# A nanobody against PqqD, one side chain at a time

The surface this nanobody covers on coenzyme PQQ synthesis protein D (PqqD) from Brevibacillus is a patch of nonpolar side chains, supplied mostly by helices. Acidic residues lie in and around it, and a strand alongside offers backbone hydrogen bonds.

Target sequence: MMSPYQVNKDIFYDQNAEGIFVLTPEGQTILFEDEVACTLWTHICTKETITLEEMLKEISGKFNVNTENTMITNDIQMFLDELVRHRLLTT

Starting nanobody: EVQLVESGGGLVQPGGSLRLSCAASNMLIQLYGMSWVRQAPGKGLEWIGRIRVDGGTNYNPSLQSLVTISRDNSKNTLYLQMNSLRAEDTATYYCARIKWINGPLDYWGQGTTVTVSS

Modelled complex:
């Protein structure tokens, strides 16, 4: 489960007042409207690969949360799994 | 497991005020948008409003002058302040968590009942 994720670099997205809209390869539109999800996506977009540990570090730094918190780890894992489901990341 | 527990409901006179609490466990309230929803007896769900991670709020326009949503991150607790209560505000009040993607509500509390009796 701790495998690095490959970032799909051919994803179209746009930011507006409501958040970040992403067009998936399957033609679905998804929305990251909360600041945490937007922070994660923005970081992901700068990378070729990412890991769960890297995402934890990003959240802990910006939102002042303890990286040893297993609840946050599970939440970020579920977020990354959803991005894989939408083909925004691959394993 | 994520748990949300509402409290602070009870009997209140018309025109009165009440503050409801929603204590969260197994999640950090500061990382999620949170919402309040109510259900009057025999009626459907009515959205009250939400608080975003950045602290900004959005309210049902029909209720916005009567309610205020806030939270205390150090207590991991969400609040709903209600003023100028009316009999039609009699309902079970729920807090719920907003998902990070597309925003449907994923975890709900058990509810706390507010009765406004004239």
């Amino acid at each position: 489960m701790m495998s690095p994720y490959q970032v799909n670099k051919d994803i179209f997205y746009d930011q507006n007042a409501e958040g970040i809209f992403v067009l998936t390869p399957e033609g679905q539109t998804i929305l990251f409207e909360d600041e945490v999800a937007c922070t994660l996506w923005t970081h992901i977009c700068t990378k070729e690969t990412i890991t769960l540990e890297e995402m934890l570090k990003e959240i802990s730094g910006k939102f002042n949360v303890n990286t040893e918190n297993t609840m946050i780890t599970n939440d970020i894992q579920m977020f990354l799994d959803e991005l894989v489901r939408h083909r925004l990341l691959t394993t | 497991e994520v748990q949300l527990v509402e409290s602070g409901g009870g009997l209140v006179q018309p025109g009165g005020s009440l503050r409801l609490s929603c204590a969260a466990s197994n999640m950090l309230i500061q990382l999620y948008g949170m919402s309040w929803v109510r259900q009057a007896p025999g009626k459907g769900l009515e959205w009250i409003g939400r608080i975003r991670v950045d602290g900004g709020t959005n309210y049902n326009p029909s209720l916005q002058s009567l309610v205020t949503i806030s939270r205390d991150n150090s207590k991991n607790t969400l609040y709903l302040q209600m003023n100028s209560l009316r009999a039609e505000d009699t309902a079970t009040y729920y807090c719920a968590r907003i998902k990070w993607i597309n925003g449907p509500l994923d975890y709900w509390g058990q509810g706390t009942t507010v009765t406004v009796s004239s």

Residues are numbered sequentially along each chain, not by an antibody scheme. All structures here are computed, and every effect on binding is inferred from those models rather than measured.

At the outset, the nanobody's CDR1 loop lies against target V36, I59, F63, V65, I72 and D75. CDR2 meets the acidic run from E33 to E35, while CDR3 reaches across the helical patch to the strand at I30 to F32. Each variant is made from, and compared with, the working design, meaning the best one so far.

## W100R

Binder W100, in CDR3, rests against target V36, L40, D75, I76 and F79. Once W100R is introduced, the nanobody is predicted to bind about as tightly as before.

The arginine forms salt bridges with target D34 and D75 and a backbone hydrogen bond with E33, but leaves L40, I76 and F79. Binder R50 also loses its salt bridge. Polar gains may offset the losses here. The working design keeps W100.

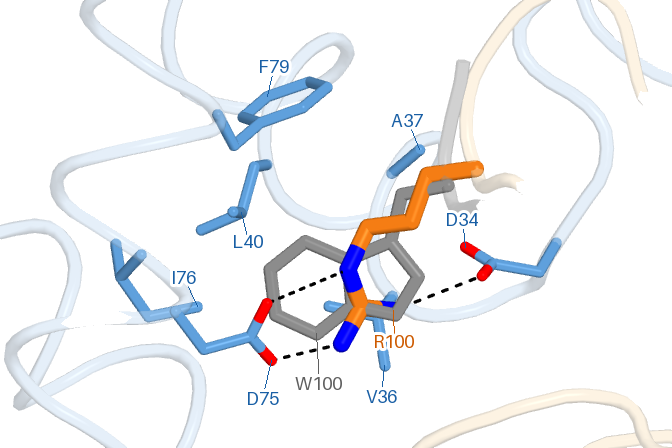
W100R, with the old side chain in gray, the new one in orange and target residues, including D34, D75 and F79, in blue. These views use one predicted model apiece and draw its polar contacts as dashes; the text goes by what most predictions agree on, which may be fewer bonds.

## V53K

In CDR2, binder V53 touches target D34, E35, V36 and F63, and its backbone hydrogen-bonds to D34. The prediction for V53K is a sharp loss of affinity.

The modelled complex has no reliable arrangement, so new contacts cannot be read. Despite the nearby acids, a long, charged side chain may fit poorly where valine sat.

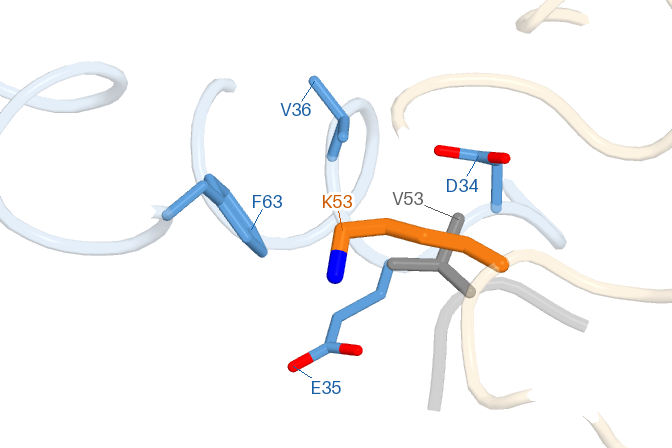
V53K beside target D34, E35, V36 and F63.

## V53L

This mutation lengthens the same valine, between target D34 and F63, by one carbon. Owing to V53L, the complex is expected to weaken greatly.

Leucine still touches target E35, V36 and F63, but loses both the packing and the hydrogen bond at D34. Together with the lysine result, this suggests a space sized for a short side chain. V53 stays.

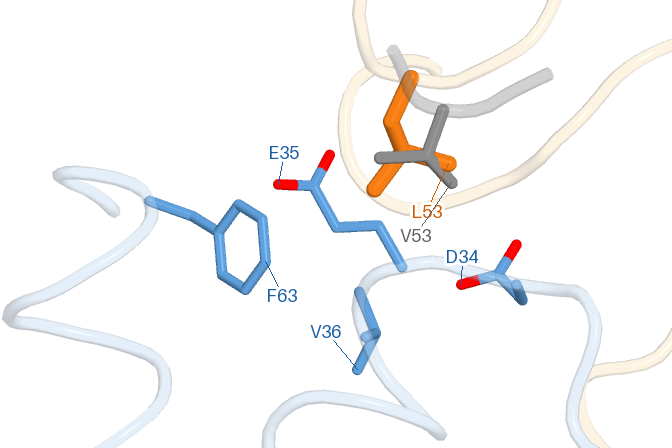
V53L with target D34, E35, V36 and F63.

## W100I

Isoleucine replaces the binder tryptophan that spans target V36, L40, D75, I76 and F79. Swapping in W100I leaves the nanobody a weaker predicted binder.

The smaller residue picks up target A37 but no longer reaches L40 or I76, and a new salt bridge from binder R97 to target D75 does not make up the difference. Nonpolar character without reach appears insufficient.

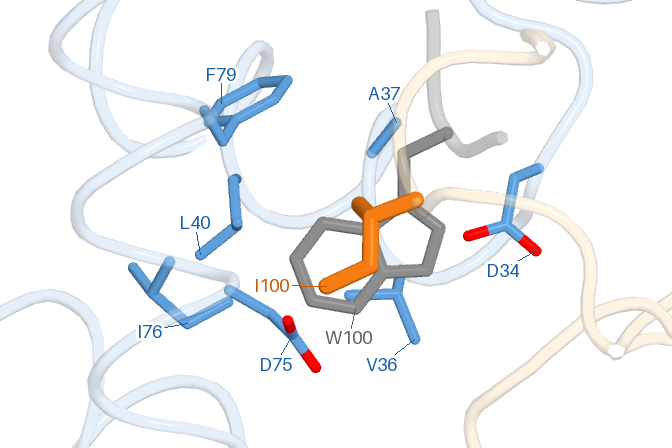
W100I among target V36, A37, L40, D75, I76 and F79.

## R97K

Binder R97, at the start of CDR3, only grazes target D75. The R97K change hurts predicted binding.

Lysine does form a salt bridge with D75, so the contacts do not explain the result. An added ion pair in a model is no guarantee of a better interface.

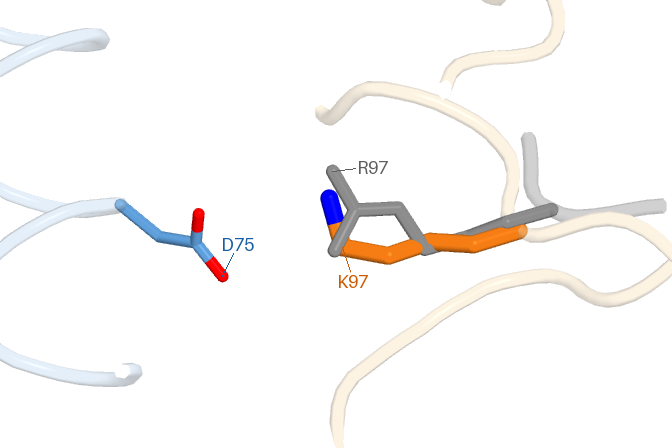
R97K next to target D75.

## R50Y

Binder R50, in CDR2, forms a salt bridge with target E33. With R50Y, affinity is expected to fall steeply.

No dependable binding geometry emerges. Tyrosine cannot supply a positive charge opposite the glutamate, and its rigid ring may also be hard to accommodate.

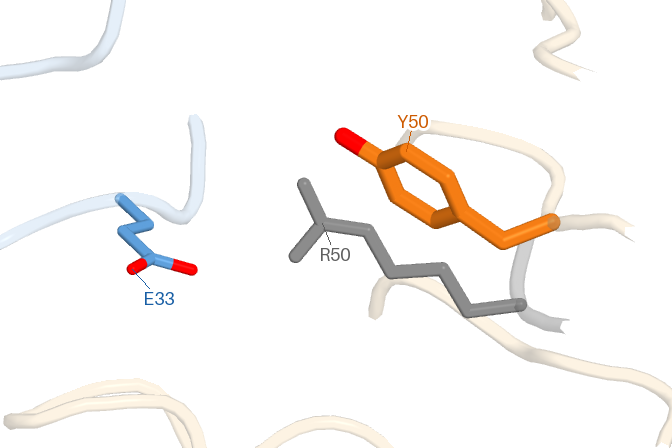
R50Y and target E33.

## R97H

Histidine takes the place of the binder arginine that brushes target D75. Once R97H is introduced, the nanobody becomes a weaker binder in the prediction.

H97 has no consistent partner. Binder L28 shifts from target V65 and I72 to M71, and binder D54 comes near the like charge of target E35. Since both replacements fare worse, arginine may help to position the loops. R97 is retained.

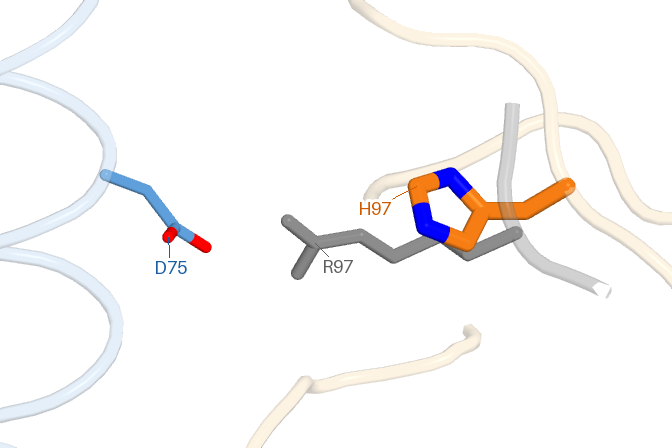
R97H and target D75.

## N26S

Binder N26, in CDR1, makes only glancing contact with target M71. N26S leaves computed affinity essentially as it is.

Serine is just as marginal a partner for M71, although binder L28 now touches that methionine. Exchanging one small polar residue for another seems to matter little, and the starting nanobody remains the working design.

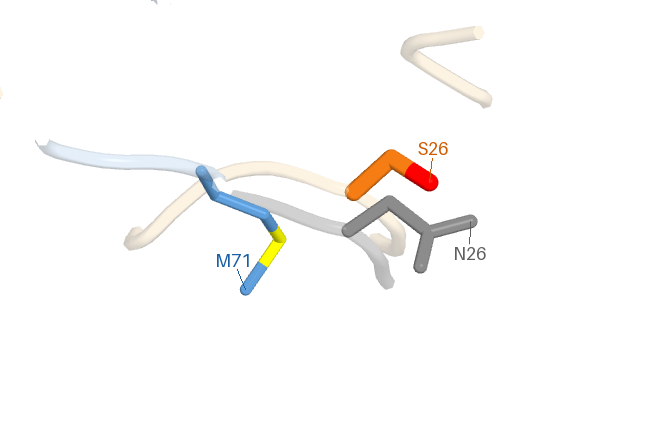
N26S near target M71.

## G103R

Binder G103, in CDR3, has no lasting contact with the target. Owing to G103R, the modelled complex strengthens.

Arginine lies against target L31 and E33 and forms a salt bridge with the latter. Elsewhere, binder K99 pairs with target E82, while binder G33 loses its backbone hydrogen bond to target D34. The added ion pairs may outweigh that loss in this setting. G103R enters the working design.

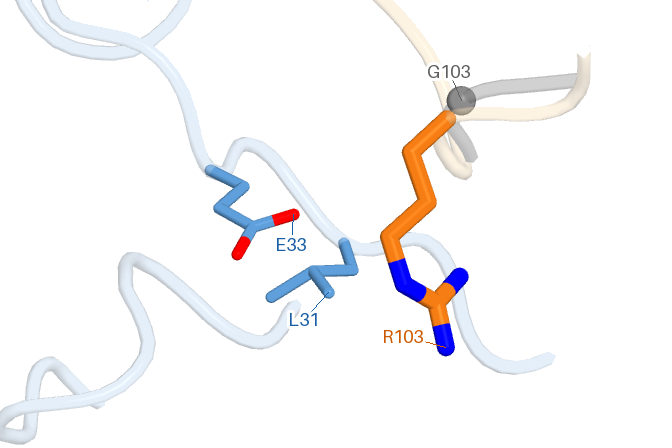
G103R beside target L31 and E33.

## W100R alongside R103

With R103 present, binder W100 contacts target V36, A37, L40, D75, I76 and F79. Swapping in W100R now leaves a far weaker predicted binder.

Arginine again bridges to target D34 and D75 and gives up L40, I76 and F79. This time binder V53 also loses contact with target V36. The contacts do not clearly explain why a similar trade was neutral earlier, but tolerance of it evidently depends on the rest of the loop. W100 stays.

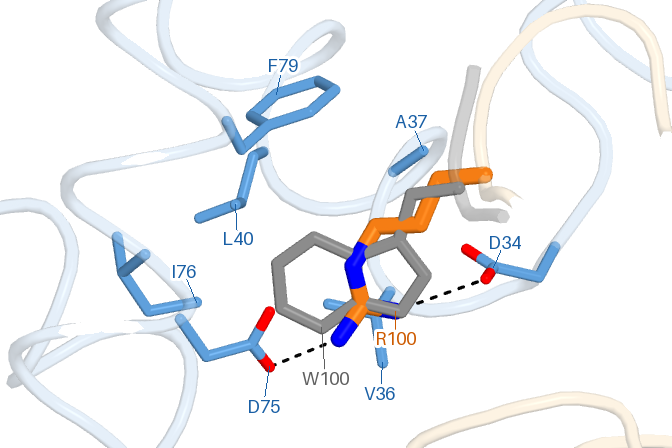
W100R among target D34, V36, L40, D75, I76 and F79.

## N26V

Valine replaces the CDR1 asparagine that skims target M71. The N26V change helps predicted binding.

V26 packs against target T70 and M71 and makes a backbone-to-backbone hydrogen bond with M71. Binder V2 and M27 also close on M71, and L28 on T70. A nonpolar, beta-branched residue may settle the loop against this edge in a way that asparagine and serine do not. The working design is now N26V/G103R.

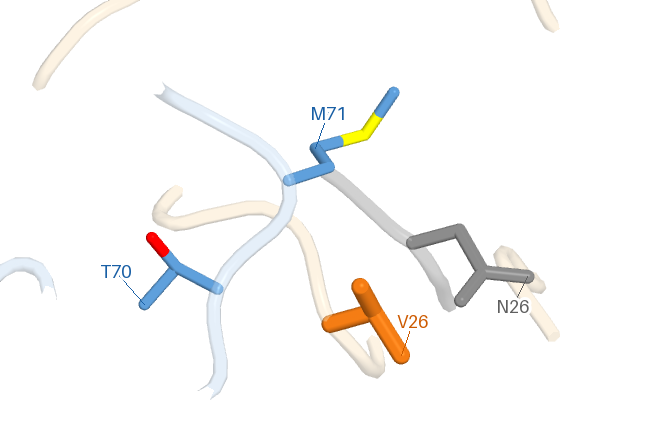
N26V with target T70 and M71.

## W100L

Binder W100 now touches target I72 as well as V36, A37, L40, D75, I76 and F79. With W100L, affinity is expected to drop sharply.

Leucine keeps only V36 and D75, and binder V26 loses its packing against target M71. As with isoleucine, the likely problem is that a small aliphatic group cannot cover the area of an indole ring.

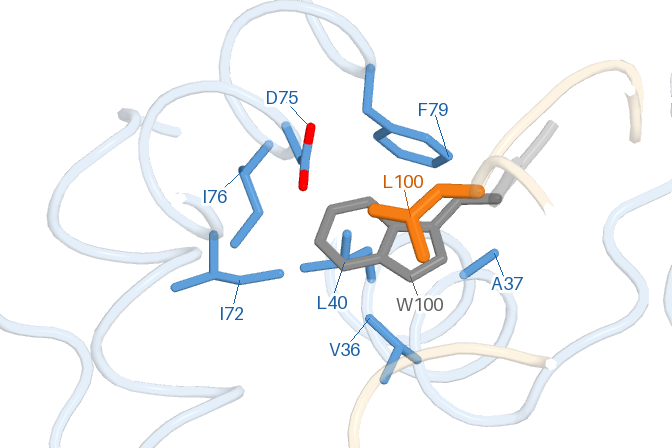
W100L amid target V36, L40, I72, D75, I76 and F79.

## M27F

Binder M27, in CDR1, leans on target M71. Once M27F is introduced, the nanobody is predicted to bind more weakly.

Phenylalanine only brushes target M71 and D75. Binder V26 loses its T70 contact and its hydrogen bond to M71, and binder V2 also leaves M71. The stiff ring probably disturbs a cluster that flexible methionine allows.

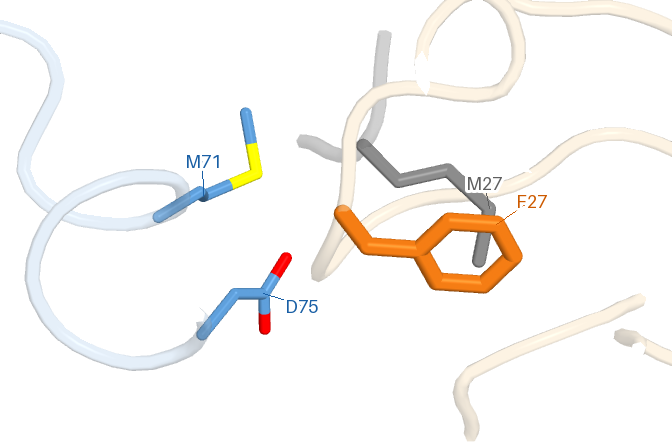
M27F near target M71 and D75.

## N102M

Binder N102, in CDR3, hydrogen-bonds to the backbone of target L31 through both its own backbone and its side chain. For N102M, the computed result is a large loss of affinity.

Methionine makes neither bond and merely grazes target I30 and H86. An exposed strand edge presents polar backbone groups, which an amide can plausibly satisfy far better than a thioether.

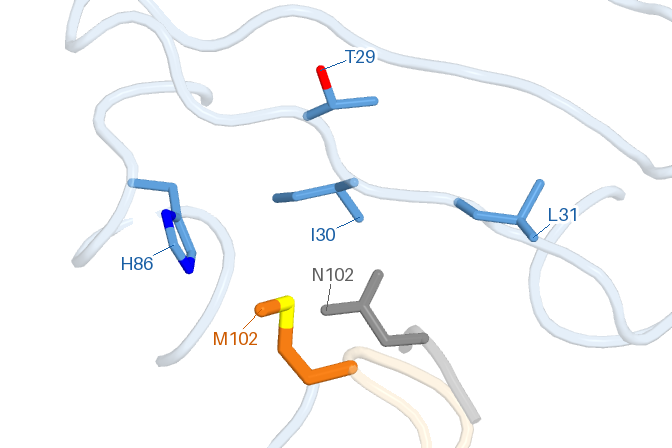
N102M with target T29, I30, L31 and H86.

## I101N

The neighboring binder residue, I101, sits against target F32, F79 and E82. Owing to I101N, the predicted complex weakens severely.

Asparagine retains only F32, and the salt bridge from binder K99 to target E82 disappears. A polar amide is probably a poor partner for these aromatic rings. The working design remains N26V/G103R.

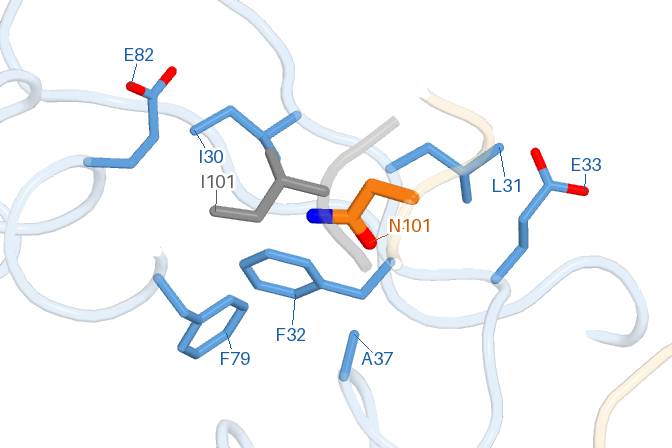
I101N with target residues including F32, F79 and E82.

## R103G

Binder R103 now forms salt bridges with target E18 and E33 and lies against L31 and E33. Swapping glycine back in leaves the nanobody a stronger predicted binder.

Those contacts vanish, while binder G33 regains its backbone hydrogen bond to target D34. Arginine was favored with N26 and glycine is favored with V26, so the balance between these interactions may depend on how CDR1 sits. The contacts alone do not settle the matter. R103G is carried forward, leaving N26V as the working design's only mutation.

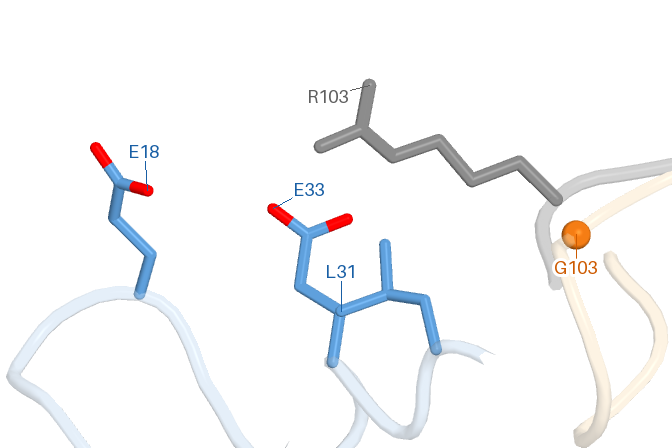
R103G with target E18, L31 and E33.

## Y107L

Binder Y107, at the end of CDR3, rests on target M71. The Y107L change hurts modelled binding.

Leucine finds no stable contact, and binder M27 also loses its hold on M71. The tyrosine ring seems to help enclose that target methionine, and it is kept.

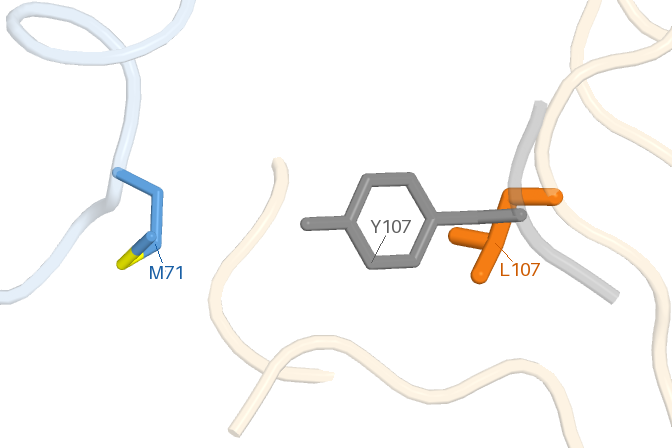
Y107L and target M71.

## K99A

Binder K99, in CDR3, forms a salt bridge with target E82. With K99A, affinity is expected to stay roughly where it is.

Alanine only skims target E33. Binder W100 gains a backbone hydrogen bond with E33, while binder Y32 loses its packing against target D75. The salt bridge may be worth little, or the new bond may compensate for it. The working design keeps K99.

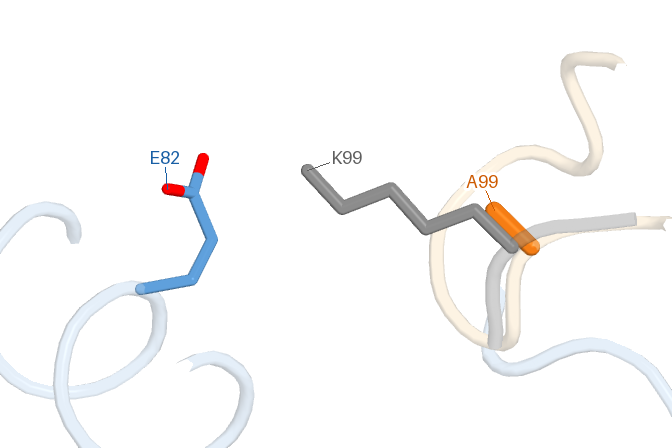
K99A and target E82.

## The final design and what PqqD asks of a binder

The best design of the series is the starting nanobody with N26V alone. Its predicted binding is far better than that of the start, and its interface is modelled with confidence.

Final sequence: EVQLVESGGGLVQPGGSLRLSCAASVMLIQLYGMSWVRQAPGKGLEWIGRIRVDGGTNYNPSLQSLVTISRDNSKNTLYLQMNSLRAEDTATYYCARIKWINGPLDYWGQGTTVTVSS

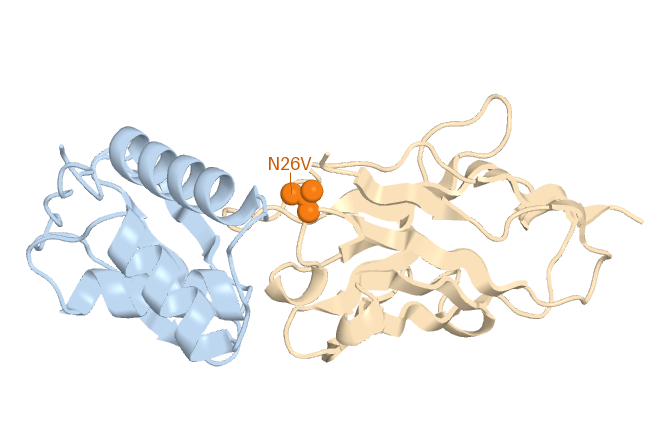
The whole final complex, with the target in pale blue, the binder in pale orange and the N26V side chain as orange spheres.

The predictions favor a large aromatic residue at the center. Binder W100 covers the target's helical patch from V36 and L40 to I76 and F79, and nonpolar I101 extends that coverage to F32. Beside them, N102 supplies an amide for the backbone of target L31. In CDR2, the preference is for a compact valine at 53 and for arginine at 50, opposite target E33.

At the edge formed by target T70 and M71, the models favor valine over a small polar residue at binder position 26, with flexible M27 and aromatic Y107 completing the packing around M71. Arginine is preferred at 97, where it pairs with target D75 in the final complex.

The same predictions argue against smaller aliphatic residues at 100, longer ones at 53, a polar residue at 101, loss of the amide at 102, and the aromatic replacements tried at 27 and 50. Positive charge is an unreliable aid, even on so acidic a surface: K99 is dispensable, arginine at 103 is favored in one setting and disfavored in another, and arginine at 100 is at best neutral. Close nonpolar fit and satisfied backbone groups are the more consistent guides to predicted affinity.